Designing a minibinder for a DUF86 protein

An arginine stands out on our target, a DUF86 domain-containing protein from Planctomycetota, offering a long, positively charged side chain at one end of a largely helical site. Our binder is a helical protein of 74 residues. All the structures and binding outcomes we discuss are computed, not measured.

Target sequence: MQPETRKFLYDVFQACEGLLEFTEGKNLADYKAELLLRSGVERQLMIIGEALSQAEKIDSNISNTISNIRQIVNLRNVIVHGYSTIENETIWGILQEHVPKLHEQVKILLGK

Starting binder sequence: SMTREERIEEARELAREVFDEMKGDPSDAVDAWFEVTEELEEEMDEDDVDDDELDEIIVLIFDFIQQLFREHNQ

A model of the two together, with the target as the first chain:
């Protein structure tokens, strides 16, 4: 794995760890009530999408281990464009199902 | 070949089909969107639709999918 690819995957890994920490012990009602939490979560999801896009451009083989890269990159586009408002329930679904999955996939690639 | 507007309408039809099978709560909208994205990728590859146009359609259909789940749960 090229050093630059590893750097971007590490950024993804750290963002995933942040998201898991931010949401530990919280539920959907907490997420809906806490503006700072929602802002932090959205920011980390944007970082993940950008870093995955950059890593894939350098080394497309990461898609053999990381599922749904196109979807995750496009989630960043949804957040950044501002044309769509992502509903809190939708983001909560991502946090509960897809963030833990991505975290484990990136961990495998990093040899952790 | 199909126009951009025809592709968007076809994407809406596909999203409705995925929604009809899934019919979950609003937190399931992302799974529906992920599935629709995968199917659009397969269908539009044959029509020589470039990645930028495909990504634009994927982003546009996101609101439609969220609306389907929202209306179902009202």
């Amino acid at each position: 794995m090229q050093p630059e690819t590893r750097k971007f995957l590490y950024d993804v890994f750290q963002a995933c760890e942040g998201l898991l920490e931010f949401t530990e012990g919280k539920n959907l009602a907490d997420y809906k009530a806490e503006l700072l939490l929602r802002s932090g979560v959205e920011r980390q999801l944007m970082i993940i999408g950008e870093a995955l896009s950059q890593a894939e451009k350098i080394d497309s083989n990461i898609s053999n281990t990381i599922s749904n890269i196109r979807q995750i990159v496009n989630l960043r586009n949804v957040i950044v464009h501002g044309y769509s408002t992502i509903e809190n329930e939708t983001i909560w679904g991502i946090l509960q199902e897809h963030v833990p999955k991505l975290h484990e996939q990136v961990k495998i690639l990093l040899g952790k | 070949s199909m126009t951009r507007e025809e592709r968007i309408e076809e994407a809406r039809e596909l999203a409705r089909e995925v929604f009809d099978e899934m019919k979950g709560d609003p937190s399931d909208a992302v799974d529906a969107w992920f599935e629709v994205t995968e199917e659009l990728e397969e269908e539009m590859d044959e029509d020589d639709v470039d990645d930028d146009e495909l990504d634009e359609i994927i982003v546009l259909i996101f609101d439609f999918i969220q609306q389907l789940f929202r209306e179902h749960n009202q």

Initially, the binder's Glu41, Asp51 and Asp55 form salt bridges with that arginine, the target's Arg70. The binder's second helix lays Val30, Trp33 and Phe34 against the target's helices, while its third reaches a target loop running from Tyr83 to Glu87. Every mutation is in the binder, and each mutant is compared with the parent sequence, the best design up to that point.

Should Glu10Ala be avoided? Not necessarily; it is predicted to be neutral. This position lies in the binder's first helix, where neither side chain keeps steady contact with the target. The parent sequence stays.

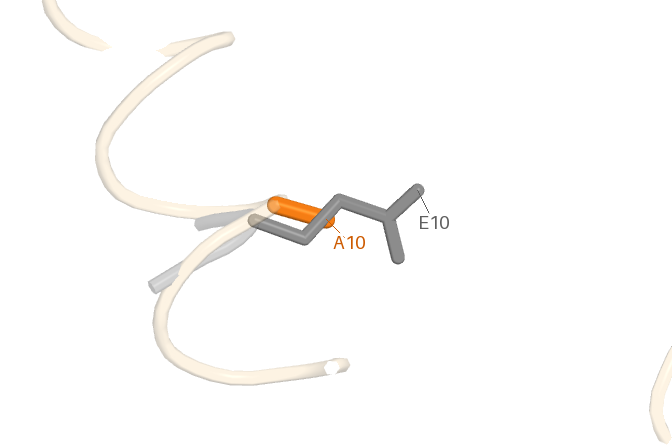
Glu10Ala, with the old side chain gray and the new one orange; target residues, blue in other close-ups, are too distant to be drawn. These views use one predicted model apiece and draw its polar contacts as dashes; the text goes by what most predictions agree on, which may be fewer bonds.

Up, down or flat: where does Val30Ile+Phe62Leu take predicted binding? Up. Ile30 keeps valine's contacts with the target's Gly93, Ile94 and His98 and adds Thr90. Leu62, in the third helix, gives up Thr90 but stays against the target's Val78 and Ile86. Both positions remain hydrophobic, and we cannot divide the credit. This mutant becomes the parent sequence.

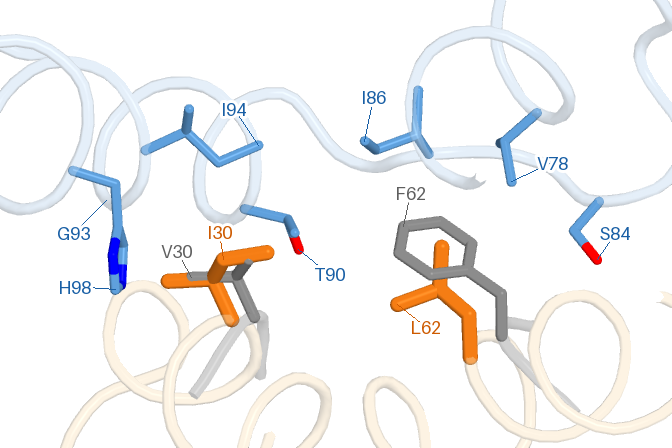
Val30Ile+Phe62Leu among the target's Val78, Ile86, Thr90, Gly93, Ile94 and His98.

Does predicted binding survive Leu54Arg+Gln66Phe intact? No, it weakens sharply, and the complex cannot be placed reliably. Leu54 lay against the target's Arg70, where another positive charge may be repelled. Gln66 made hydrogen bonds to the target's Thr90 and the backbone of Thr85 and Glu87, which a phenyl ring cannot supply. Either change could be responsible.

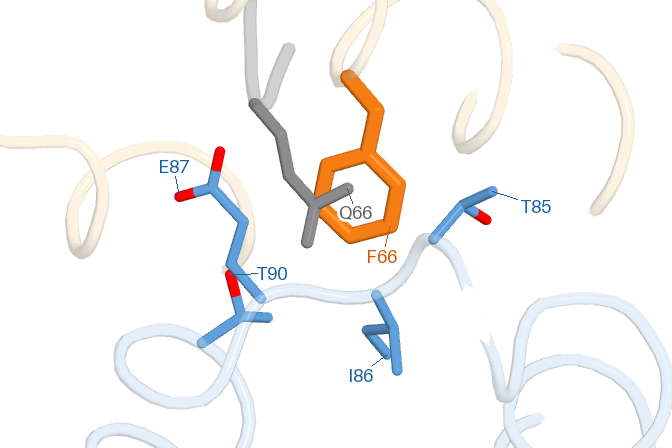
Gln66Phe beside the target's Thr85, Ile86, Glu87 and Thr90.

Should Asp55Leu be avoided? No, it boosts predicted binding. Aspartate had a salt bridge to the target's Arg70 and a hydrogen bond to Asn74; leucine instead rests against the target's Tyr83. Meanwhile, the binder's Asp45 takes up Arg70, and Glu41 gains hydrogen bonds to Gln71 and Asn74. Hydrophobic contact probably pays here while other residues meet the polar needs. We carry Leu55 forward.

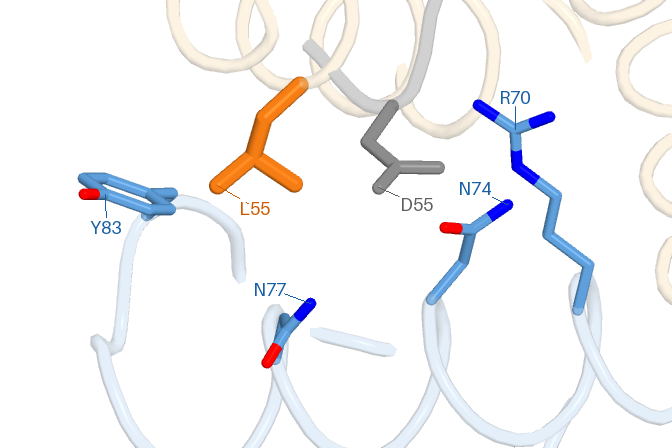
Asp55Leu with the target's Arg70, Asn74, Asn77 and Tyr83.

Does Ala29Ile+Phe34Met send predicted binding up, down or flat? Down. Ile29 sits more firmly against the target's Thr90, but the binder's Pro26 and Ile30 lose contacts nearby. Met34 keeps the target's Gln71 and His98 while losing Asn68 and Ile72, so a flexible chain may fill this space less well than a ring.

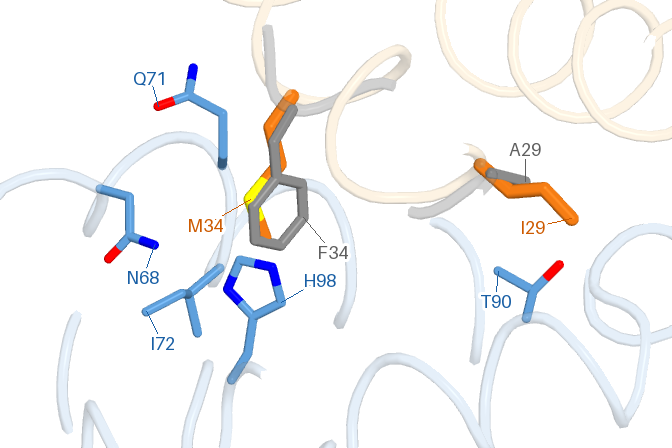
Ala29Ile+Phe34Met near the target's Asn68, Gln71, Ile72, Thr90 and His98.

Does modelled binding come through Asp31Gly+Glu41His intact? No, it falls steeply. Gly31 loses the hydrogen bond to the target's His98, and glycine tends to destabilize helices. His41 hydrogen-bonds to the target's Arg70 but lacks glutamate's salt bridge and its bonds to Gln71 and Asn74. This pair cannot tell us which loss matters.

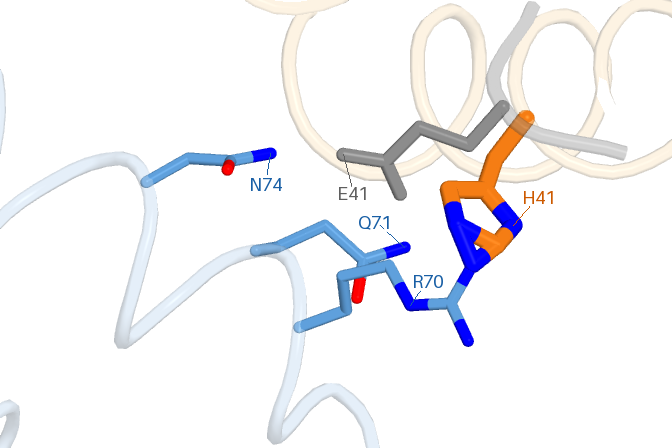
Glu41His facing the target's Arg70, Gln71 and Asn74.

Should we avoid Ile30His+Phe34Tyr? Yes, predicted binding drops a long way. His30 gains a hydrogen bond to the target's Glu97 but leaves Thr90. Tyr34 bonds to the backbone of the target's Ser67 and loses Asn68, Ile72 and His98. The new polar bonds apparently fail to repay the lost packing.

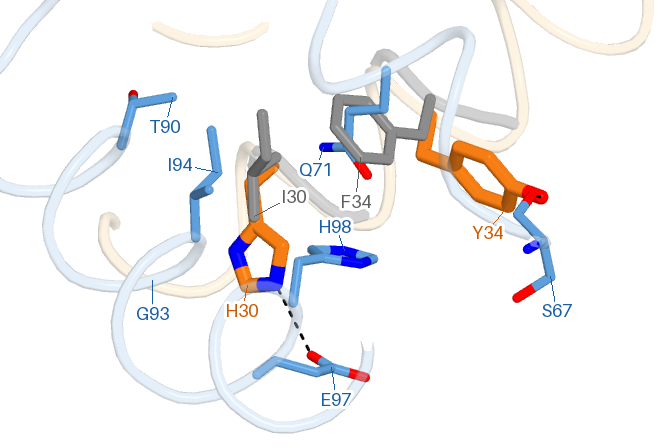
Ile30His+Phe34Tyr with the target's Ser67, Gln71, Thr90, Glu97 and His98.

Up, down or flat for Thr37Ser+Arg70Phe? Flat, in the prediction. Both threonine and serine at position 37 merely graze the target's Gln71. Replacing the binder's own Arg70 removes a salt bridge to the target's Glu87, and the ring finds no steady partner, so that bridge seems dispensable. We keep the parent sequence.

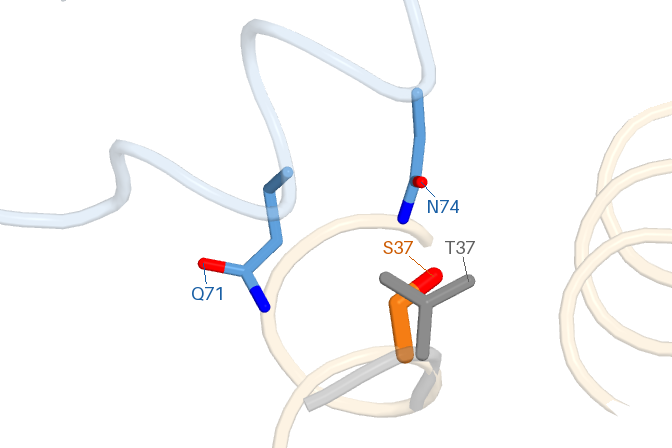
Thr37Ser near the target's Gln71 and Asn74.

Does predicted binding survive Ile30Ser+Phe34Tyr? No, it weakens greatly. Ser30 still meets the target's Thr90, Gly93 and Ile94 but not His98, while Tyr34 loses the target's Ile72 and gains Ile94. These modest shifts hardly explain so large a fall, though burying hydroxyl groups in a hydrophobic patch could be costly.

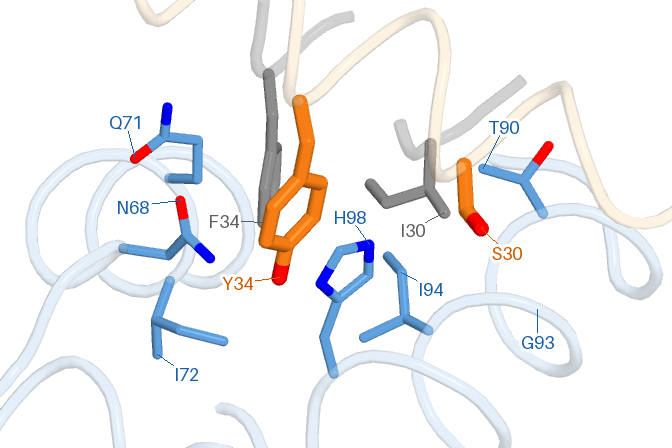
Ile30Ser+Phe34Tyr among the target's Gln71, Ile72, Thr90, Gly93, Ile94 and His98.

Should Ile30Ala+Asp31Asn+Thr37Ser be avoided? No, predicted binding improves. Ala30 retains the target's Thr90, Gly93 and Ile94, and the binder's Phe34 now reaches Ile94 too, perhaps using the vacated room. Asn31 keeps the hydrogen bond to the target's His98 while removing a negative charge near Glu97. Ser37 remains peripheral. No single mutation can claim the gain, and all three enter the parent sequence.

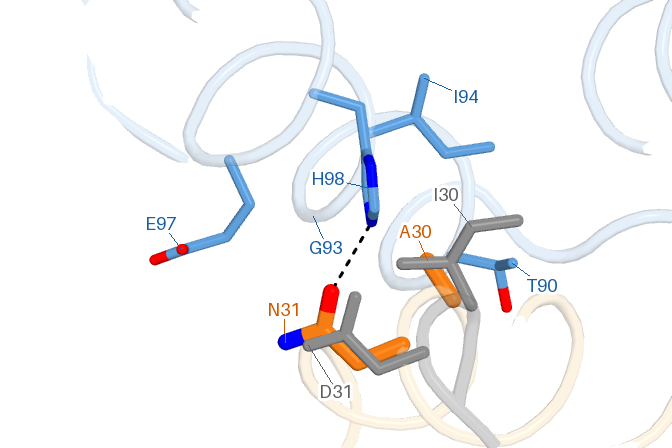
Ile30Ala+Asp31Asn opposite the target's Thr90, Gly93, Ile94, Glu97 and His98.

Which way does Ser27Pro+Ala30Leu move computed binding: up, down or flat? Far down. Pro27 loses serine's faint contact with the target's Glu89 and Gly93 and may strain the second helix. Leu30 trades the target's Gly93 for His98, and the binder's Phe34 loses Ile72 and Ile94. Isoleucine was accommodated at position 30, so size alone is an unlikely explanation.

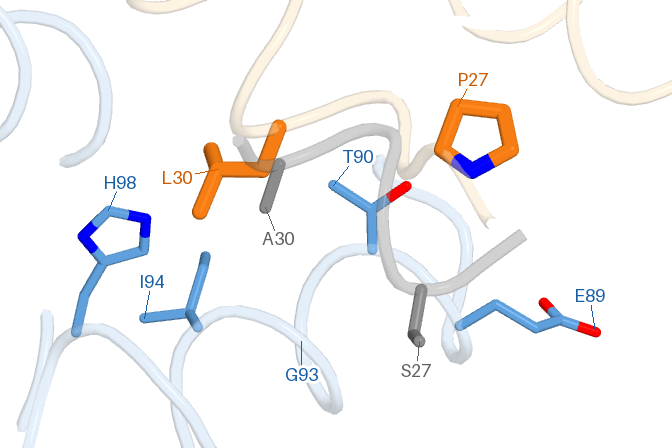
Ser27Pro+Ala30Leu beside the target's Glu89, Thr90, Gly93, Ile94 and His98.

Does predicted binding withstand Phe34Tyr+Ser37Thr+Gln66Leu? No, it falls heavily, leaving no trustworthy model of the complex. Thr37 only restores an earlier residue. Suspicion therefore rests on the hydroxyl added to ring 34 and on Leu66, whose side chain cannot hydrogen-bond to the target's loop.

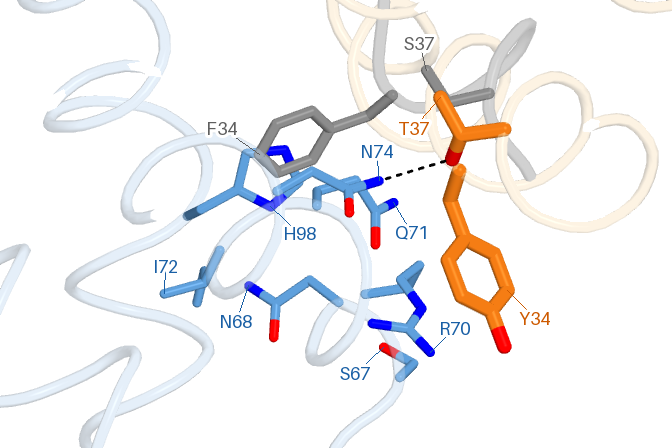
Phe34Tyr+Ser37Thr near the target's Asn68, Gln71, Ile72, Asn74 and His98.

Is Phe34Thr+Gln66Leu one to avoid? Yes, predicted binding plunges, again without a dependable bound arrangement. Threonine is probably too short to span the target's Asn68, Ile72, Ile94 and His98 as phenylalanine does. Gln66's amide disappears too, so the effects remain entangled.

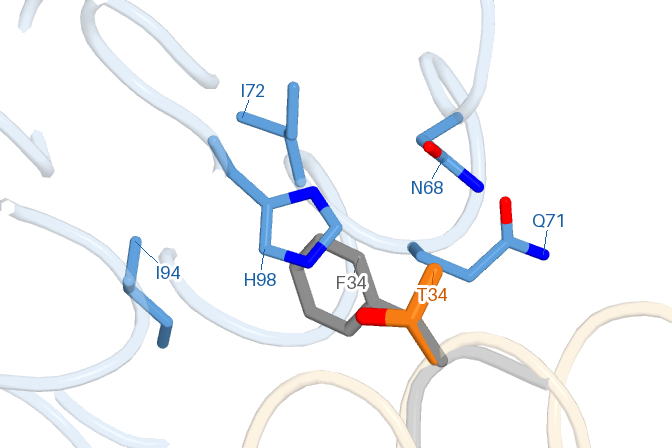
Phe34Thr, laid onto the parent sequence's pose, with the target's Asn68, Gln71, Ile72, Ile94 and His98.

Up, down or flat: what is predicted for Asn31Ile+Leu55Phe? Up. Ile31 exchanges the hydrogen bond to the target's His98 for contact with Glu97. Where leucine met only the target's Tyr83, Phe55 also covers Asn74, Asn77 and Val78. A broad ring plausibly suits that surface, although Ile31 may contribute. This is our new parent sequence.

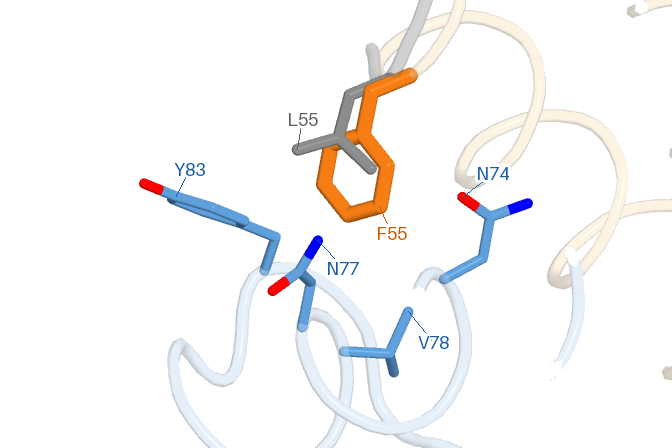
Leu55Phe against the target's Asn74, Asn77, Val78 and Tyr83.

Does modelled binding survive Ser37Leu+Leu54Ile+Phe55His intact? No, it is far weaker. Leu37 gains contact with the target's Gln71, and position 54 stays at the fringe of the target's Arg70. His55 only brushes the target's Asn77, abandoning Asn74, Val78 and Tyr83. The smaller, more polar ring is the likeliest cause, though it is not tested alone.

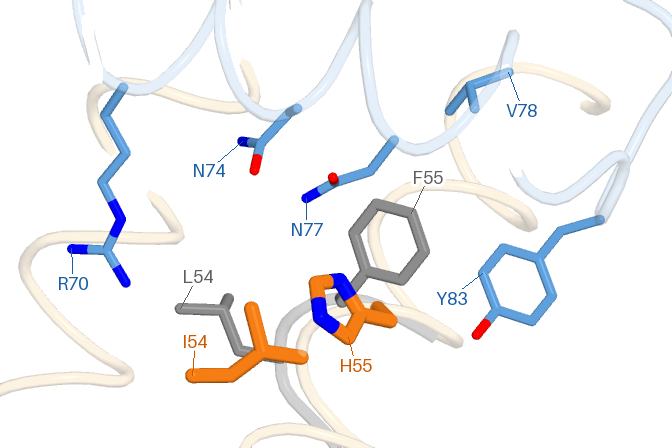
Phe55His+Leu54Ile with the target's Arg70, Asn74, Asn77, Val78 and Tyr83.

Should Ala29Gln+Asp63Glu be avoided? Not necessarily; predicted binding hardly moves. Gln29 reaches further than alanine and hydrogen-bonds to the target's Glu87 and Thr90, while Glu63 swaps a hydrogen bond to the target's Ser84 for contact with Thr85. Gains and losses may cancel, and the parent sequence stands.

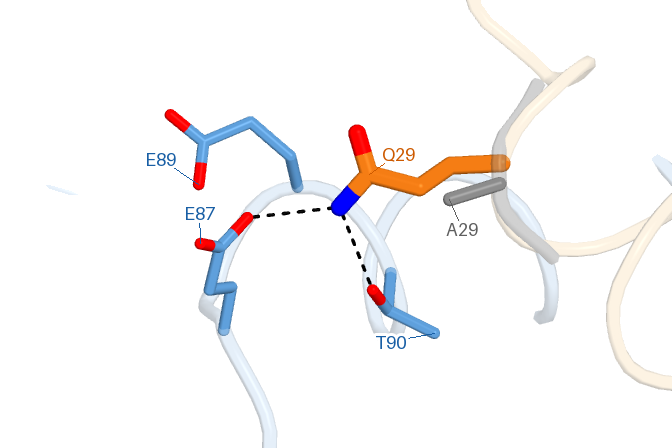
Ala29Gln near the target's Glu87, Glu89 and Thr90.

Is predicted binding up, down or flat with Glu41Asp+Phe55Leu? Down. The shorter Asp41 keeps its salt bridge to the target's Arg70 and its bond to Gln71 but misses Asn74. Leu55 holds the target's Asn77 and Tyr83 while losing Asn74 and Val78. That fits a preference for phenylalanine without isolating it.

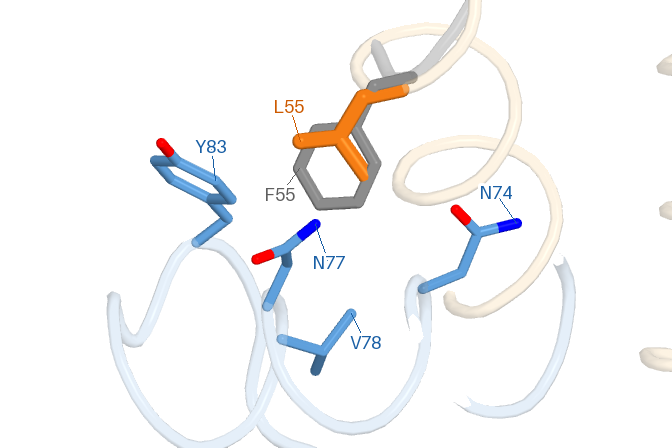
Phe55Leu beside the target's Asn74, Asn77, Val78 and Tyr83.

Does computed binding survive Asp51Glu+Gln66Asn? No, it drops sharply. Asp51 had only a glancing contact with the target's Arg70, and Glu51 has no steady one. Asn66 still bonds to the target's Thr90 but, being a carbon shorter, misses the backbone of Thr85 and Glu87. Reach seems to matter here as well as chemistry.

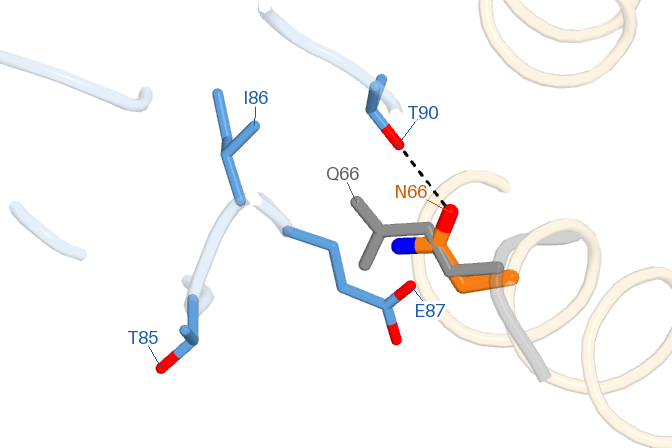
Gln66Asn at the target's Thr85, Ile86, Glu87 and Thr90.

Should Glu41Phe be avoided? Not necessarily; the prediction is about level, and the parent sequence stays. The salt bridge to the target's Arg70 and the hydrogen bonds to Gln71 and Asn74 vanish, but the ring lies against Arg70 and Gln71. Packing may compensate, and the earlier histidine mutant's fall probably involves more than this lost charge.

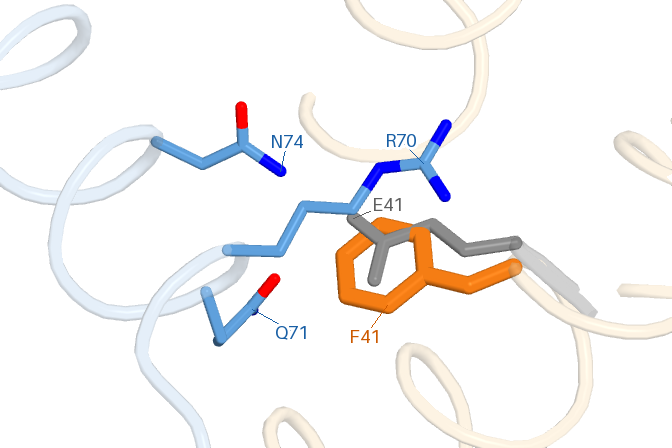
Glu41Phe with the target's Arg70, Gln71 and Asn74.

The best design overall is thus the mutant made by Asn31Ile+Leu55Phe. Relative to the start it carries Val30Ala+Asp31Ile+Thr37Ser+Asp55Phe+Phe62Leu, and it is predicted to bind far better, with a confidently modelled interface.

Final binder sequence: SMTREERIEEARELAREVFDEMKGDPSDAAIAWFEVSEELEEEMDEDDVDDDELFEIIVLILDFIQQLFREHNQ

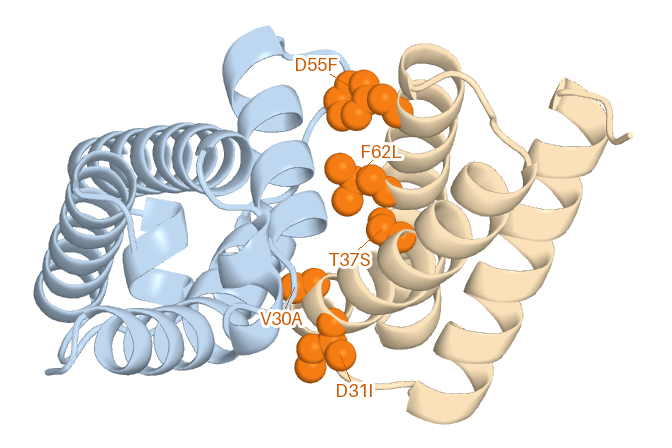
The whole final complex, target pale blue and binder pale orange, with side chains that differ from the start as orange spheres.

So what does this target want? The predictions favor phenylalanine at binder position 55, covering the target's Asn74, Asn77, Val78 and Tyr83, and at 34, lying among Gln71, Ile72, Ile94 and His98. They favor glutamine at 66, long enough to hydrogen-bond to the target's loop backbone. Every mutant replacing Phe34 or Gln66 fares worse, though each carries other mutations too.

Around these, the favored binder has alanine at 30 against the target's Gly93, isoleucine at 31, and leucine at 62 against Val78 and Ile86. Its Trp33, never varied, meets the target's Asn74, Leu75 and Val78. The binder's Glu41 and Asp45 pair with the target's Arg70, although position 41 also accepts phenylalanine.

The predictions argue against aspartate or histidine at 55, tyrosine or smaller residues at 34, and a shorter or nonpolar side chain at 66. Less certainly, they disfavor polar residues or leucine at 30, and glycine or proline introduced into the second helix.